# Fitting a minibinder to a Bacteroidota four-helix bundle protein

The chemical problem at this site was to cover a broad helical surface in which aromatic and aliphatic side chains lay among acidic ones. A binder had to bury the hydrophobic groups while leaving the charged ones water or a polar partner. The target was a four-helix bundle protein from Bacteroidota, possibly one domain of it, and the binder was a three-helix miniprotein of 79 residues. All structures and binding effects described here were computed, not measured.

Target sequence: MIREAEHAESKNDFIHKFAIAQKEANETIYWLELLKATDYLNEKEFGNINNNAITILKLITSIIKNTKSQVMAKQVLS

Starting binder: MSEKTEERIEILKAMKKGNNPVTSTEDRKILEQLGNLIEVLAIIIEHLKENGYSEEDIDKVRNFLDSIRRLAERIKKPL

Modelled complex:
């Protein structure tokens, strides 16, 4: 049925995990750029992975924003 | 350039020059980073499923996860 209190605690935990994912994805993008610059990855390999990473970062950022808004709205912390 | 950037460049040079997947500390740093990302992406996929996100969004995360897994395996394998 309704699990509003459980959802708030679970959403805060996922916000933390998404922030970790955001950090790890950014670090990985930096590694990908270095791997391309040193010819370990060619342009095509880099492009495929890098485009996926950027897409995921945008998705993670949107999820974090939406989840934070849901938590704040329920708590009404003025 | 930052010290972090210079360190990463040296790790990549060692990997490329030697064709050796095990120069201990440097390879370990890259593999640890990729492993951490793989773990968190798997958690995110489950979150998206549980919260009714589209299969399109879930597939985007799966594709990235698969790409990172393949990269990690490539780095681990001896040449």
């Amino acid at each position: 049925m309704i699990r509003e209190a459980e959802h708030a605690e679970s959403k805060n935990d996922f916000i933390h995990k998404f922030a970790i994912a955001q950090k790890e994805a950014n670090e990985t993008i930096y590694w990908l750029e270095l791997l391309k610059a040193t010819d370990y990855l060619n342009e095509k390999e880099f492009g495929n992975i890098n485009n996926n990473a950027i897409t995921i970062l945008k998705l993670i950022t949107s999820i974090i924003k939406n989840t934070k808004s849901q938590v704040m709205a329920k708590q009404v912390l003025s | 350039m930052s010290e972090k950037t210079e360190e990463r460049i040296e790790i990549l040079k060692a990997m490329k020059k030697g064709n050796n997947p095990v120069t201990s500390t440097e390879d370990r740093k890259i593999l640890e980073q990729l492993g951490n990302l793989i773990e968190v992406l798997a958690i995110i996929i489950e979150h998206l499923k549980e919260n009714g996100y589209s299969e399109e969004d879930i597939d985007k995360v799966r594709n990235f996860l698969d790409s990172i897994r393949r990269l990690a395996e490539r780095i681990k394998k001896p040449l």

Each mutant was made from the template, meaning the best design up to that point, and compared with it.

Mutant 1. Replacing L with I at position 37, in binder helix 2, was predicted to strengthen binding greatly. The leucine had rested against target E24, A25 and T28, and isoleucine kept only the first two. Elsewhere, binder Q33, V40 and L48 gained contact with target W31, I20 and F18, respectively, while helices 1 and 3 each gave up a contact. Branching nearer the backbone may have let helix 2 settle more closely. This mutant became the template.

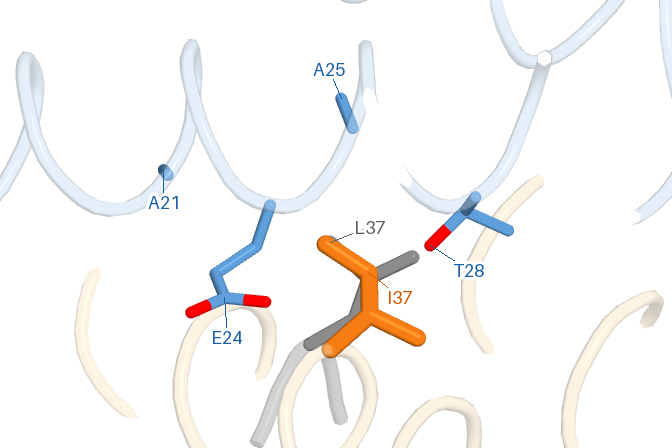
L to I at position 37 near target A21, E24, A25 and T28, with the old side chain gray, the new one orange and target residues blue. Only one of the repeated predictions is pictured each time, with dashes for its possible hydrogen bonds; only those that persist from model to model count as bonds in the text.

Mutant 2. Q to D at position 33, H to F at 47 and V to A at 61 were together expected to hurt. In helix 2, D33 traded glutamine's hydrogen bonds to target E24 and T28 for one to W31, and brought negative charge near target E27. F47 kept target F14 and F18, exchanging K17 for I63. In helix 3, position 61 remained marginal to the interface. No single cause could be picked out, and the template stayed.

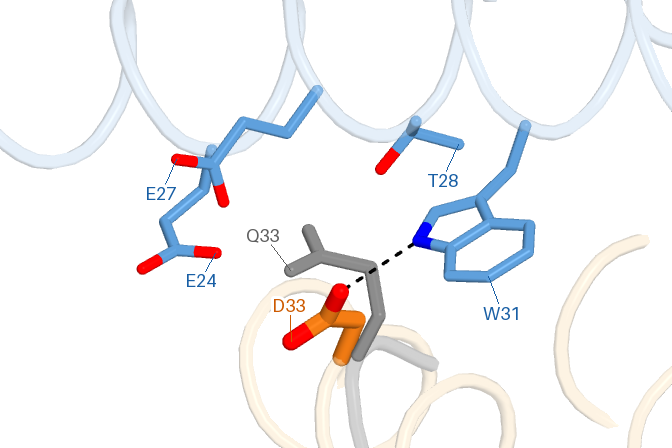
Q to D at position 33, with target E24, E27, T28 and W31.

Mutant 3. With Q to D at position 33, I to S at 44 and D to Y at 57, the modelled interaction got much weaker. D33 still touched target W31 but made no hydrogen bonds to the target. In helix 2, I44 had met target F18, A21 and I60, whereas small, polar serine reached only F18. Y57, in helix 3, added target I63 to L59. Lost hydrophobic burial at 44 was one plausible cause, and the mutant was dropped.

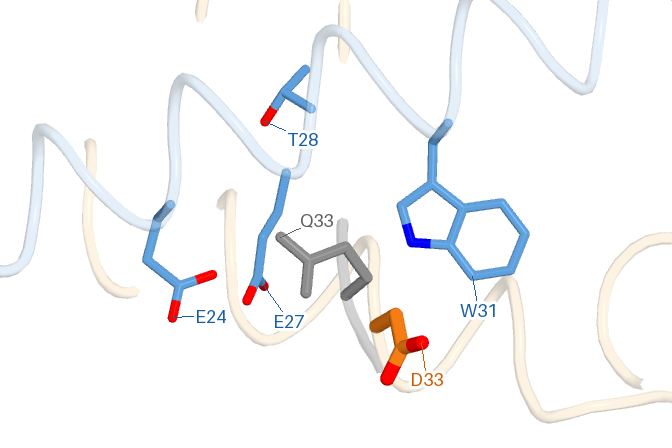
Q to D at position 33 beside target E24, E27, T28 and W31.

Mutant 4. The calculation strongly disfavored R to I at position 8, I to Y at 37 and L to I at 48. In the template, these residues of helices 1 and 2 had touched target W31, the E24 and A25 pair, and F18, respectively. The mutant could not be placed reliably on the target and was discarded. Crowding by tyrosine at 37 was a possible but unproven reason.

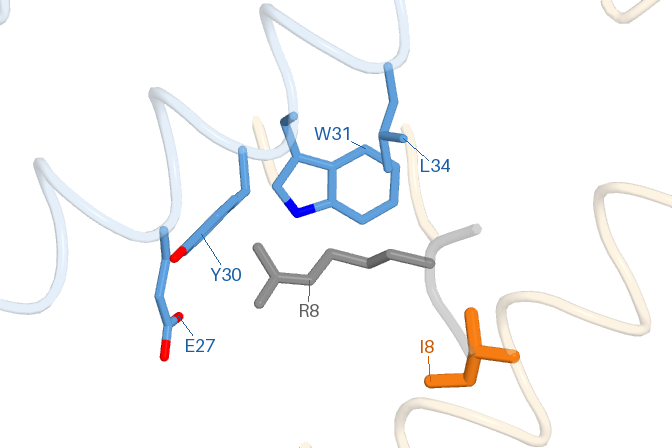
R to I at position 8, with the mutant laid onto the template's pose near target E27, Y30, W31 and L34.

Mutant 5. Changing I to L at position 9, in helix 1, left predicted binding about the same. Leucine lost isoleucine's steady contact with target L34, while binder K4 and R8 formed salt bridges to target E27. These changes may have offset each other. The template kept I9.

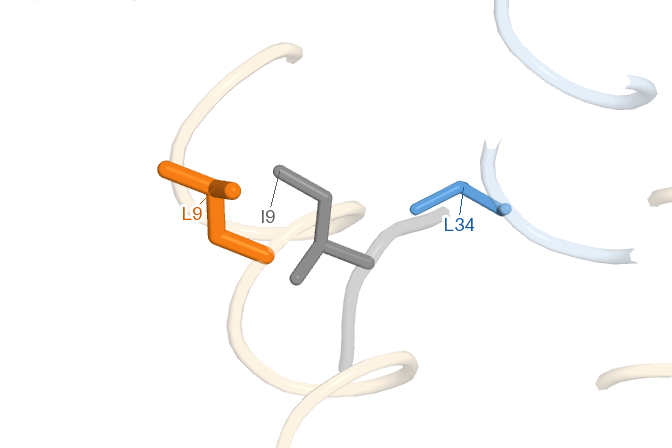
I to L at position 9, with target L34.

Mutant 6. I to V at position 30, in helix 2, was expected neither to help nor to hurt. Both side chains lay against target W31, suggesting that the shorter one covered enough of the indole ring. I30 was retained.

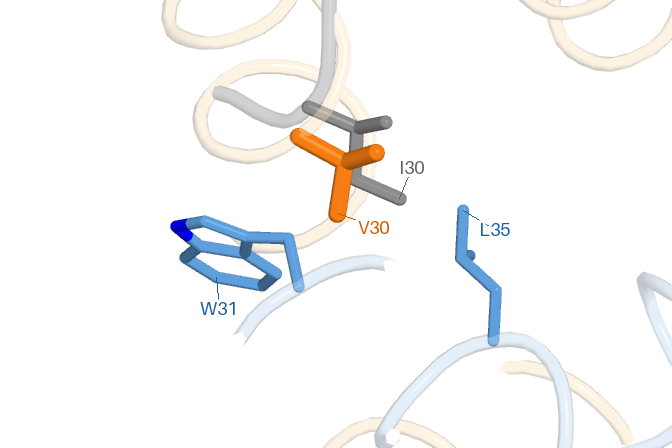
I to V at position 30, with target W31 and L35.

Mutant 7. The calculation was indifferent to Y to F at position 53, in the loop between helices 2 and 3. Either ring leaned on target I63, so the hydroxyl seemed to contribute little. Y53 stayed.

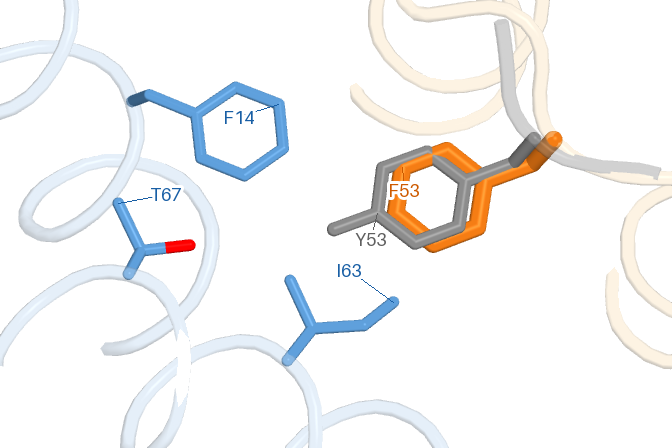
Y to F at position 53, with target F14, I63 and T67.

Mutant 8. R to Y at position 8, I to L at 44 and I to G at 75 were predicted to destabilize the complex severely. Y8 lost its hold on target W31, and L44 kept target F18 and I60 but missed A21. Glycine, late in helix 3, had no side chain to offer target Y40. Binder Q33 also lost hydrogen bonds. With losses on all three helices, no one replacement could be blamed, and none was kept.

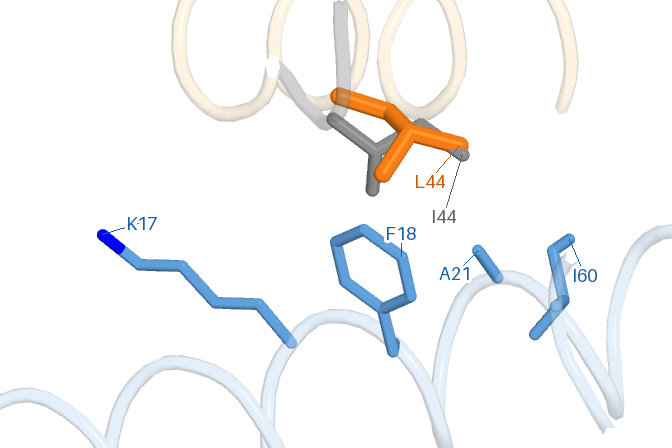
I to L at position 44, with target K17, F18, A21 and I60.

Mutant 9. After I to L at position 75, the modelled interaction was essentially unchanged. Leucine met target Y40 as isoleucine had, so either aliphatic shape apparently suited this ring. The template kept I75.

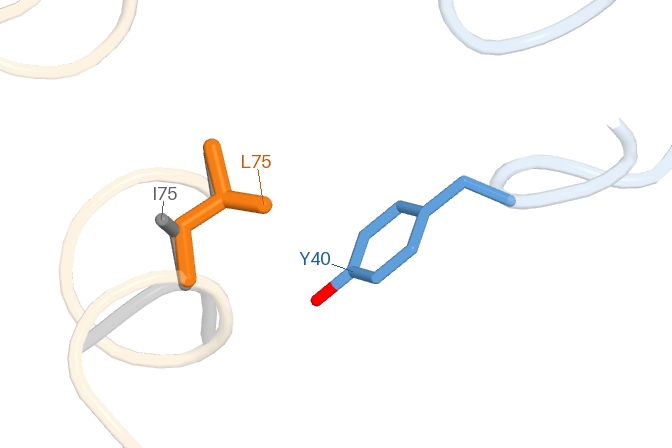
I to L at position 75, with target Y40.

Mutant 10. Combining K to L at position 16, Y to K at 53 and S to M at 67 was predicted to weaken binding. In helix 1, residue 16 shifted from target T38 and D39 to Y40, taking a positive charge away from an acidic neighbor. K53 let go of target I63. In helix 3, M67 touched target I49 and N52 but lacked serine's hydrogen bond to N52. The losses apparently outweighed the new nonpolar contacts, and the template stood.

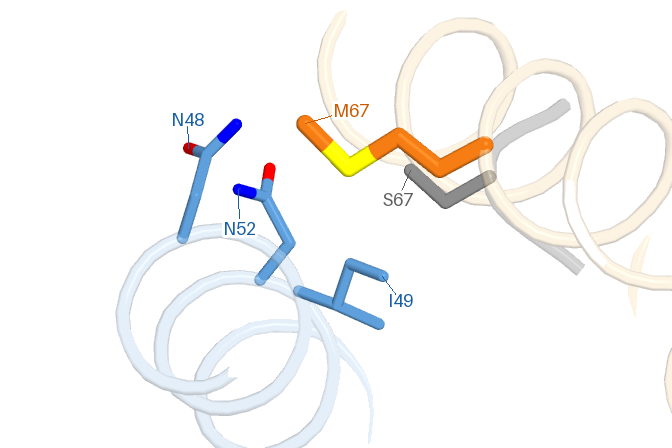
S to M at position 67, with target N48, I49 and N52.

Mutant 11. Q to F at position 33 was expected to hurt badly. Glutamine had touched target W31 and made hydrogen bonds to T28 and to both the side chain and backbone of E24. With phenylalanine, no dependable binding arrangement emerged. A bulky nonpolar ring probably fitted poorly among these polar groups, and it was not adopted.

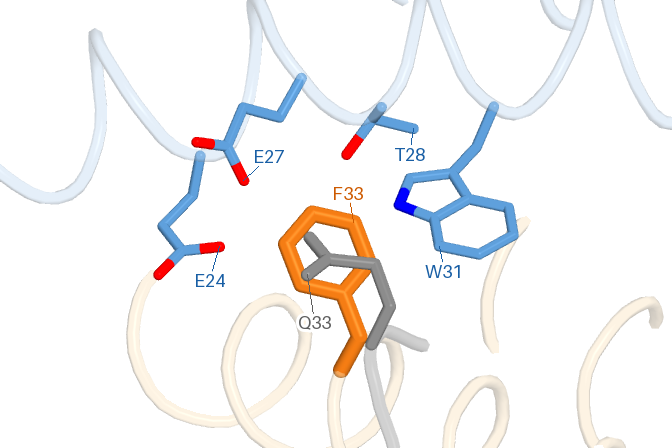
Q to F at position 33, with target E24, E27, T28 and W31.

Mutant 12. For L to A at position 71, in helix 3, the modelled interaction got far weaker. Leucine had only grazed target L32, L35, Y40, L41 and I49, and alanine grazed just L32 and L41. Nearby, binder I75 shifted from target Y40 to L35. The leucine probably filled a hydrophobic hollow or braced the binder's own helices, so its light contacts may have understated its role. L71 was retained.

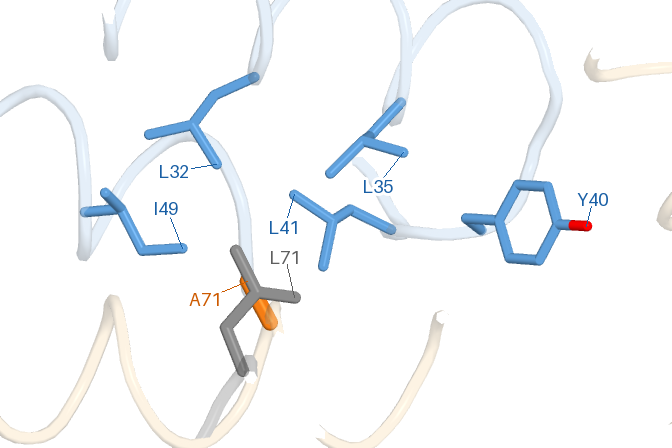
L to A at position 71, with target L32, L35, Y40, L41 and I49.

Mutant 13. L to Y at position 12, N to Q at 51 and K to M at 60 were heavily disfavored by the calculation. In helix 1, Y12 kept target L34 but exchanged W31 for T38. Q51 in helix 2 and M60 in helix 3 kept their target partners, F14 and T55. The larger residue at 12 may have disturbed the fit, though it was not tested alone. The template was unchanged.

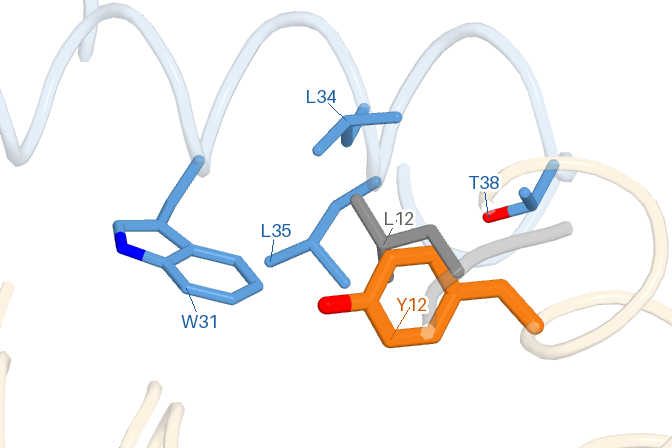
L to Y at position 12, with target W31, L34, L35 and T38.

Mutant 14. I to Y at position 44 was predicted to weaken binding drastically. Isoleucine had nestled among target F18, A21 and I60, but the mutant had no well-defined position on the target. Tyrosine was probably too large for that space. Serine and leucine had also appeared here in poorly rated mutants, consistent with a need for a particular hydrophobic shape. I44 stayed.

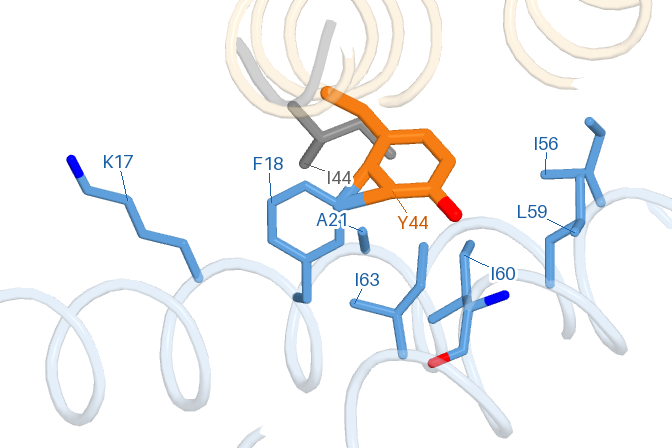
I to Y at position 44, with target residues including F18, A21 and I60.

Mutant 15. Q to D at position 33, H to F at 47 and P to Y at 78 were together predicted to stabilize the complex. D33 again gave up hydrogen bonds to target E24 and T28 for one to W31, close to the like charge of E27. F47 kept target F14 and F18 but lost K17. At the end of helix 3, Y78 lay against target Y40, which proline had only brushed, and binder L12 gained contact with target L35 and Y40. Mutant 2 shared the first two replacements, so the contrast suggested a benefit from Y78, from keeping V61, or from both. This mutant became the template, carrying all three replacements forward.

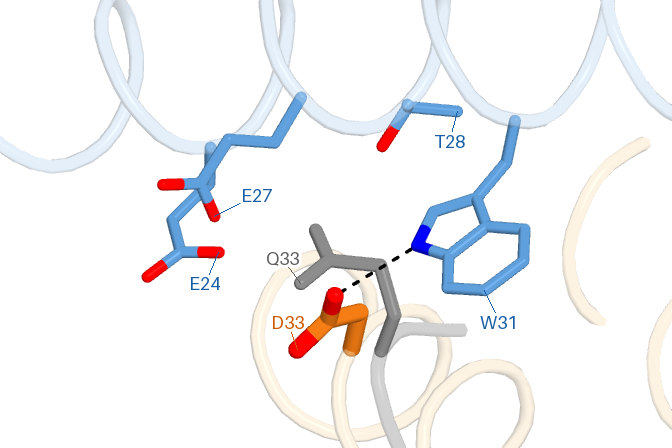
Q to D at position 33 among target E24, E27, T28 and W31.

Mutant 16. The calculation disfavored F to Y at position 64, in helix 3. Both rings touched target N52, A53 and I56, although binder V40 lost target E24. The contacts did not clearly explain the result, but burying a hydroxyl without a partner could have been costly. F64 was kept.

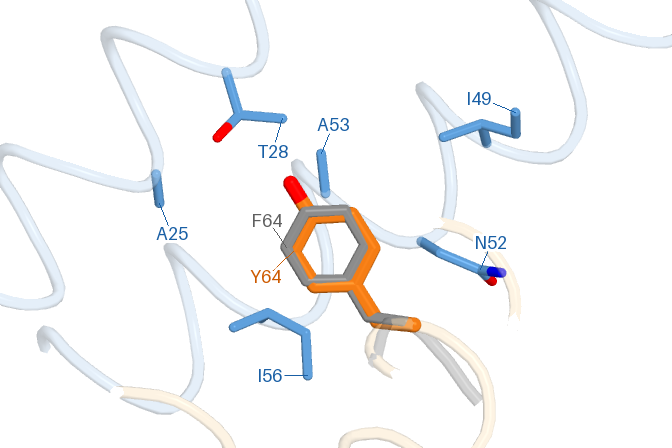
F to Y at position 64, with target residues including N52, A53 and I56.

Mutant 17. With E to V at position 26, early in helix 2, the modelled interaction got weaker. Glutamate had no lasting target contact, and valine gained one with W31. However, binder V40 lost target E24 and binder I75 lost target L35. The new contact may have come at the expense of the wider fit, and E26 stayed.

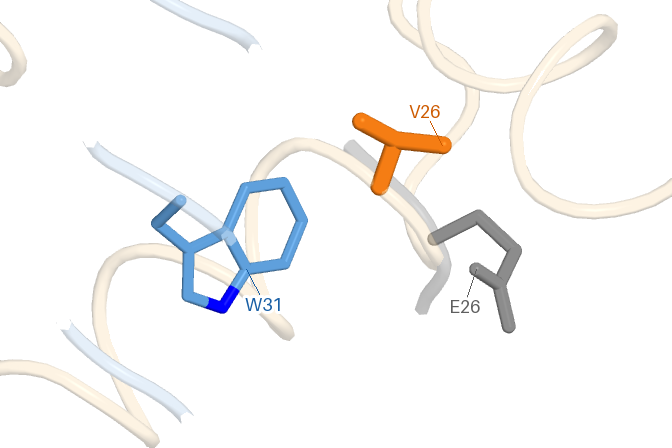
E to V at position 26, with target W31.

Mutant 18. S to G at position 67 made no appreciable difference to predicted binding. In this template, serine touched target I49 without a hydrogen bond to N52. Glycine hardly reached I49, but binder F64 picked up that contact, perhaps compensating. The template kept S67.

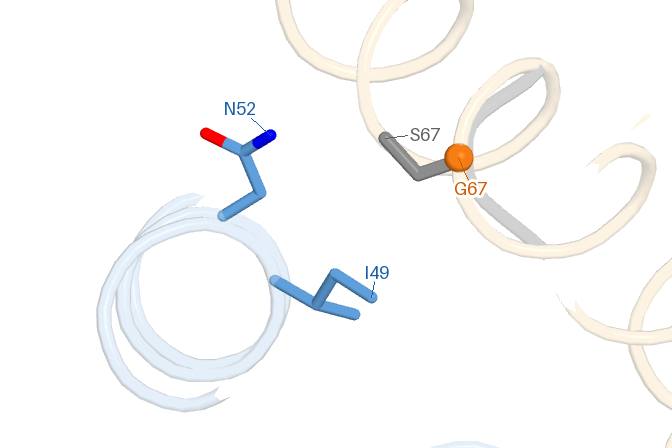
S to G at position 67, with target I49 and N52.

The best design was mutant 15, which carried Q to D at position 33, L to I at 37, H to F at 47 and P to Y at 78. It was predicted to bind far more strongly than the starting design, with a confidently modelled interface.

Final binder: MSEKTEERIEILKAMKKGNNPVTSTEDRKILEDLGNIIEVLAIIIEFLKENGYSEEDIDKVRNFLDSIRRLAERIKKYL

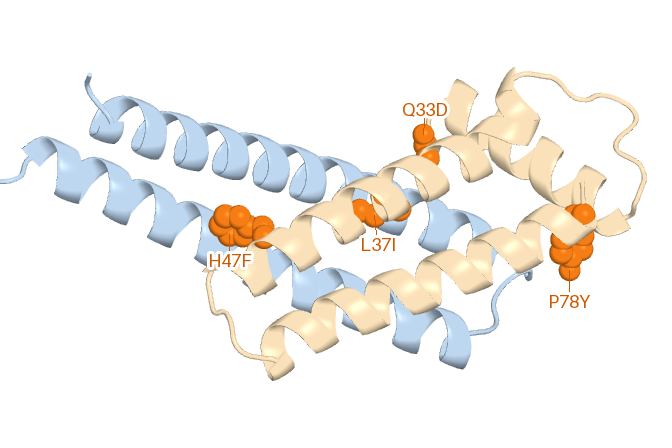
The whole final complex, with the target pale blue, the binder pale orange and side chains that differ from the start as orange spheres.

The predictions favored closely fitted hydrophobic side chains along binder helices 2 and 3: isoleucine at 37 against target E24 and A25, isoleucine at 44 against F18 and A21, phenylalanine at 64 against A53 and I56, and leucine at 71 near L35. Binder L12, I75 and Y78 gathered around target Y40, and binder F47 met target F14 and F18, although Y78 and F47 were favored only in combination. Beside target W31, position 33 accommodated polar glutamine or, in one combination, aspartate. Conservative replacements at 9, 30, 53 and 75 were tolerated, as was glycine at 67. The predictions argued against large rings at 33 and 44, a hydroxyl on the ring at 64, shrinking the side chain at 71, and valine at 26, despite its added contact.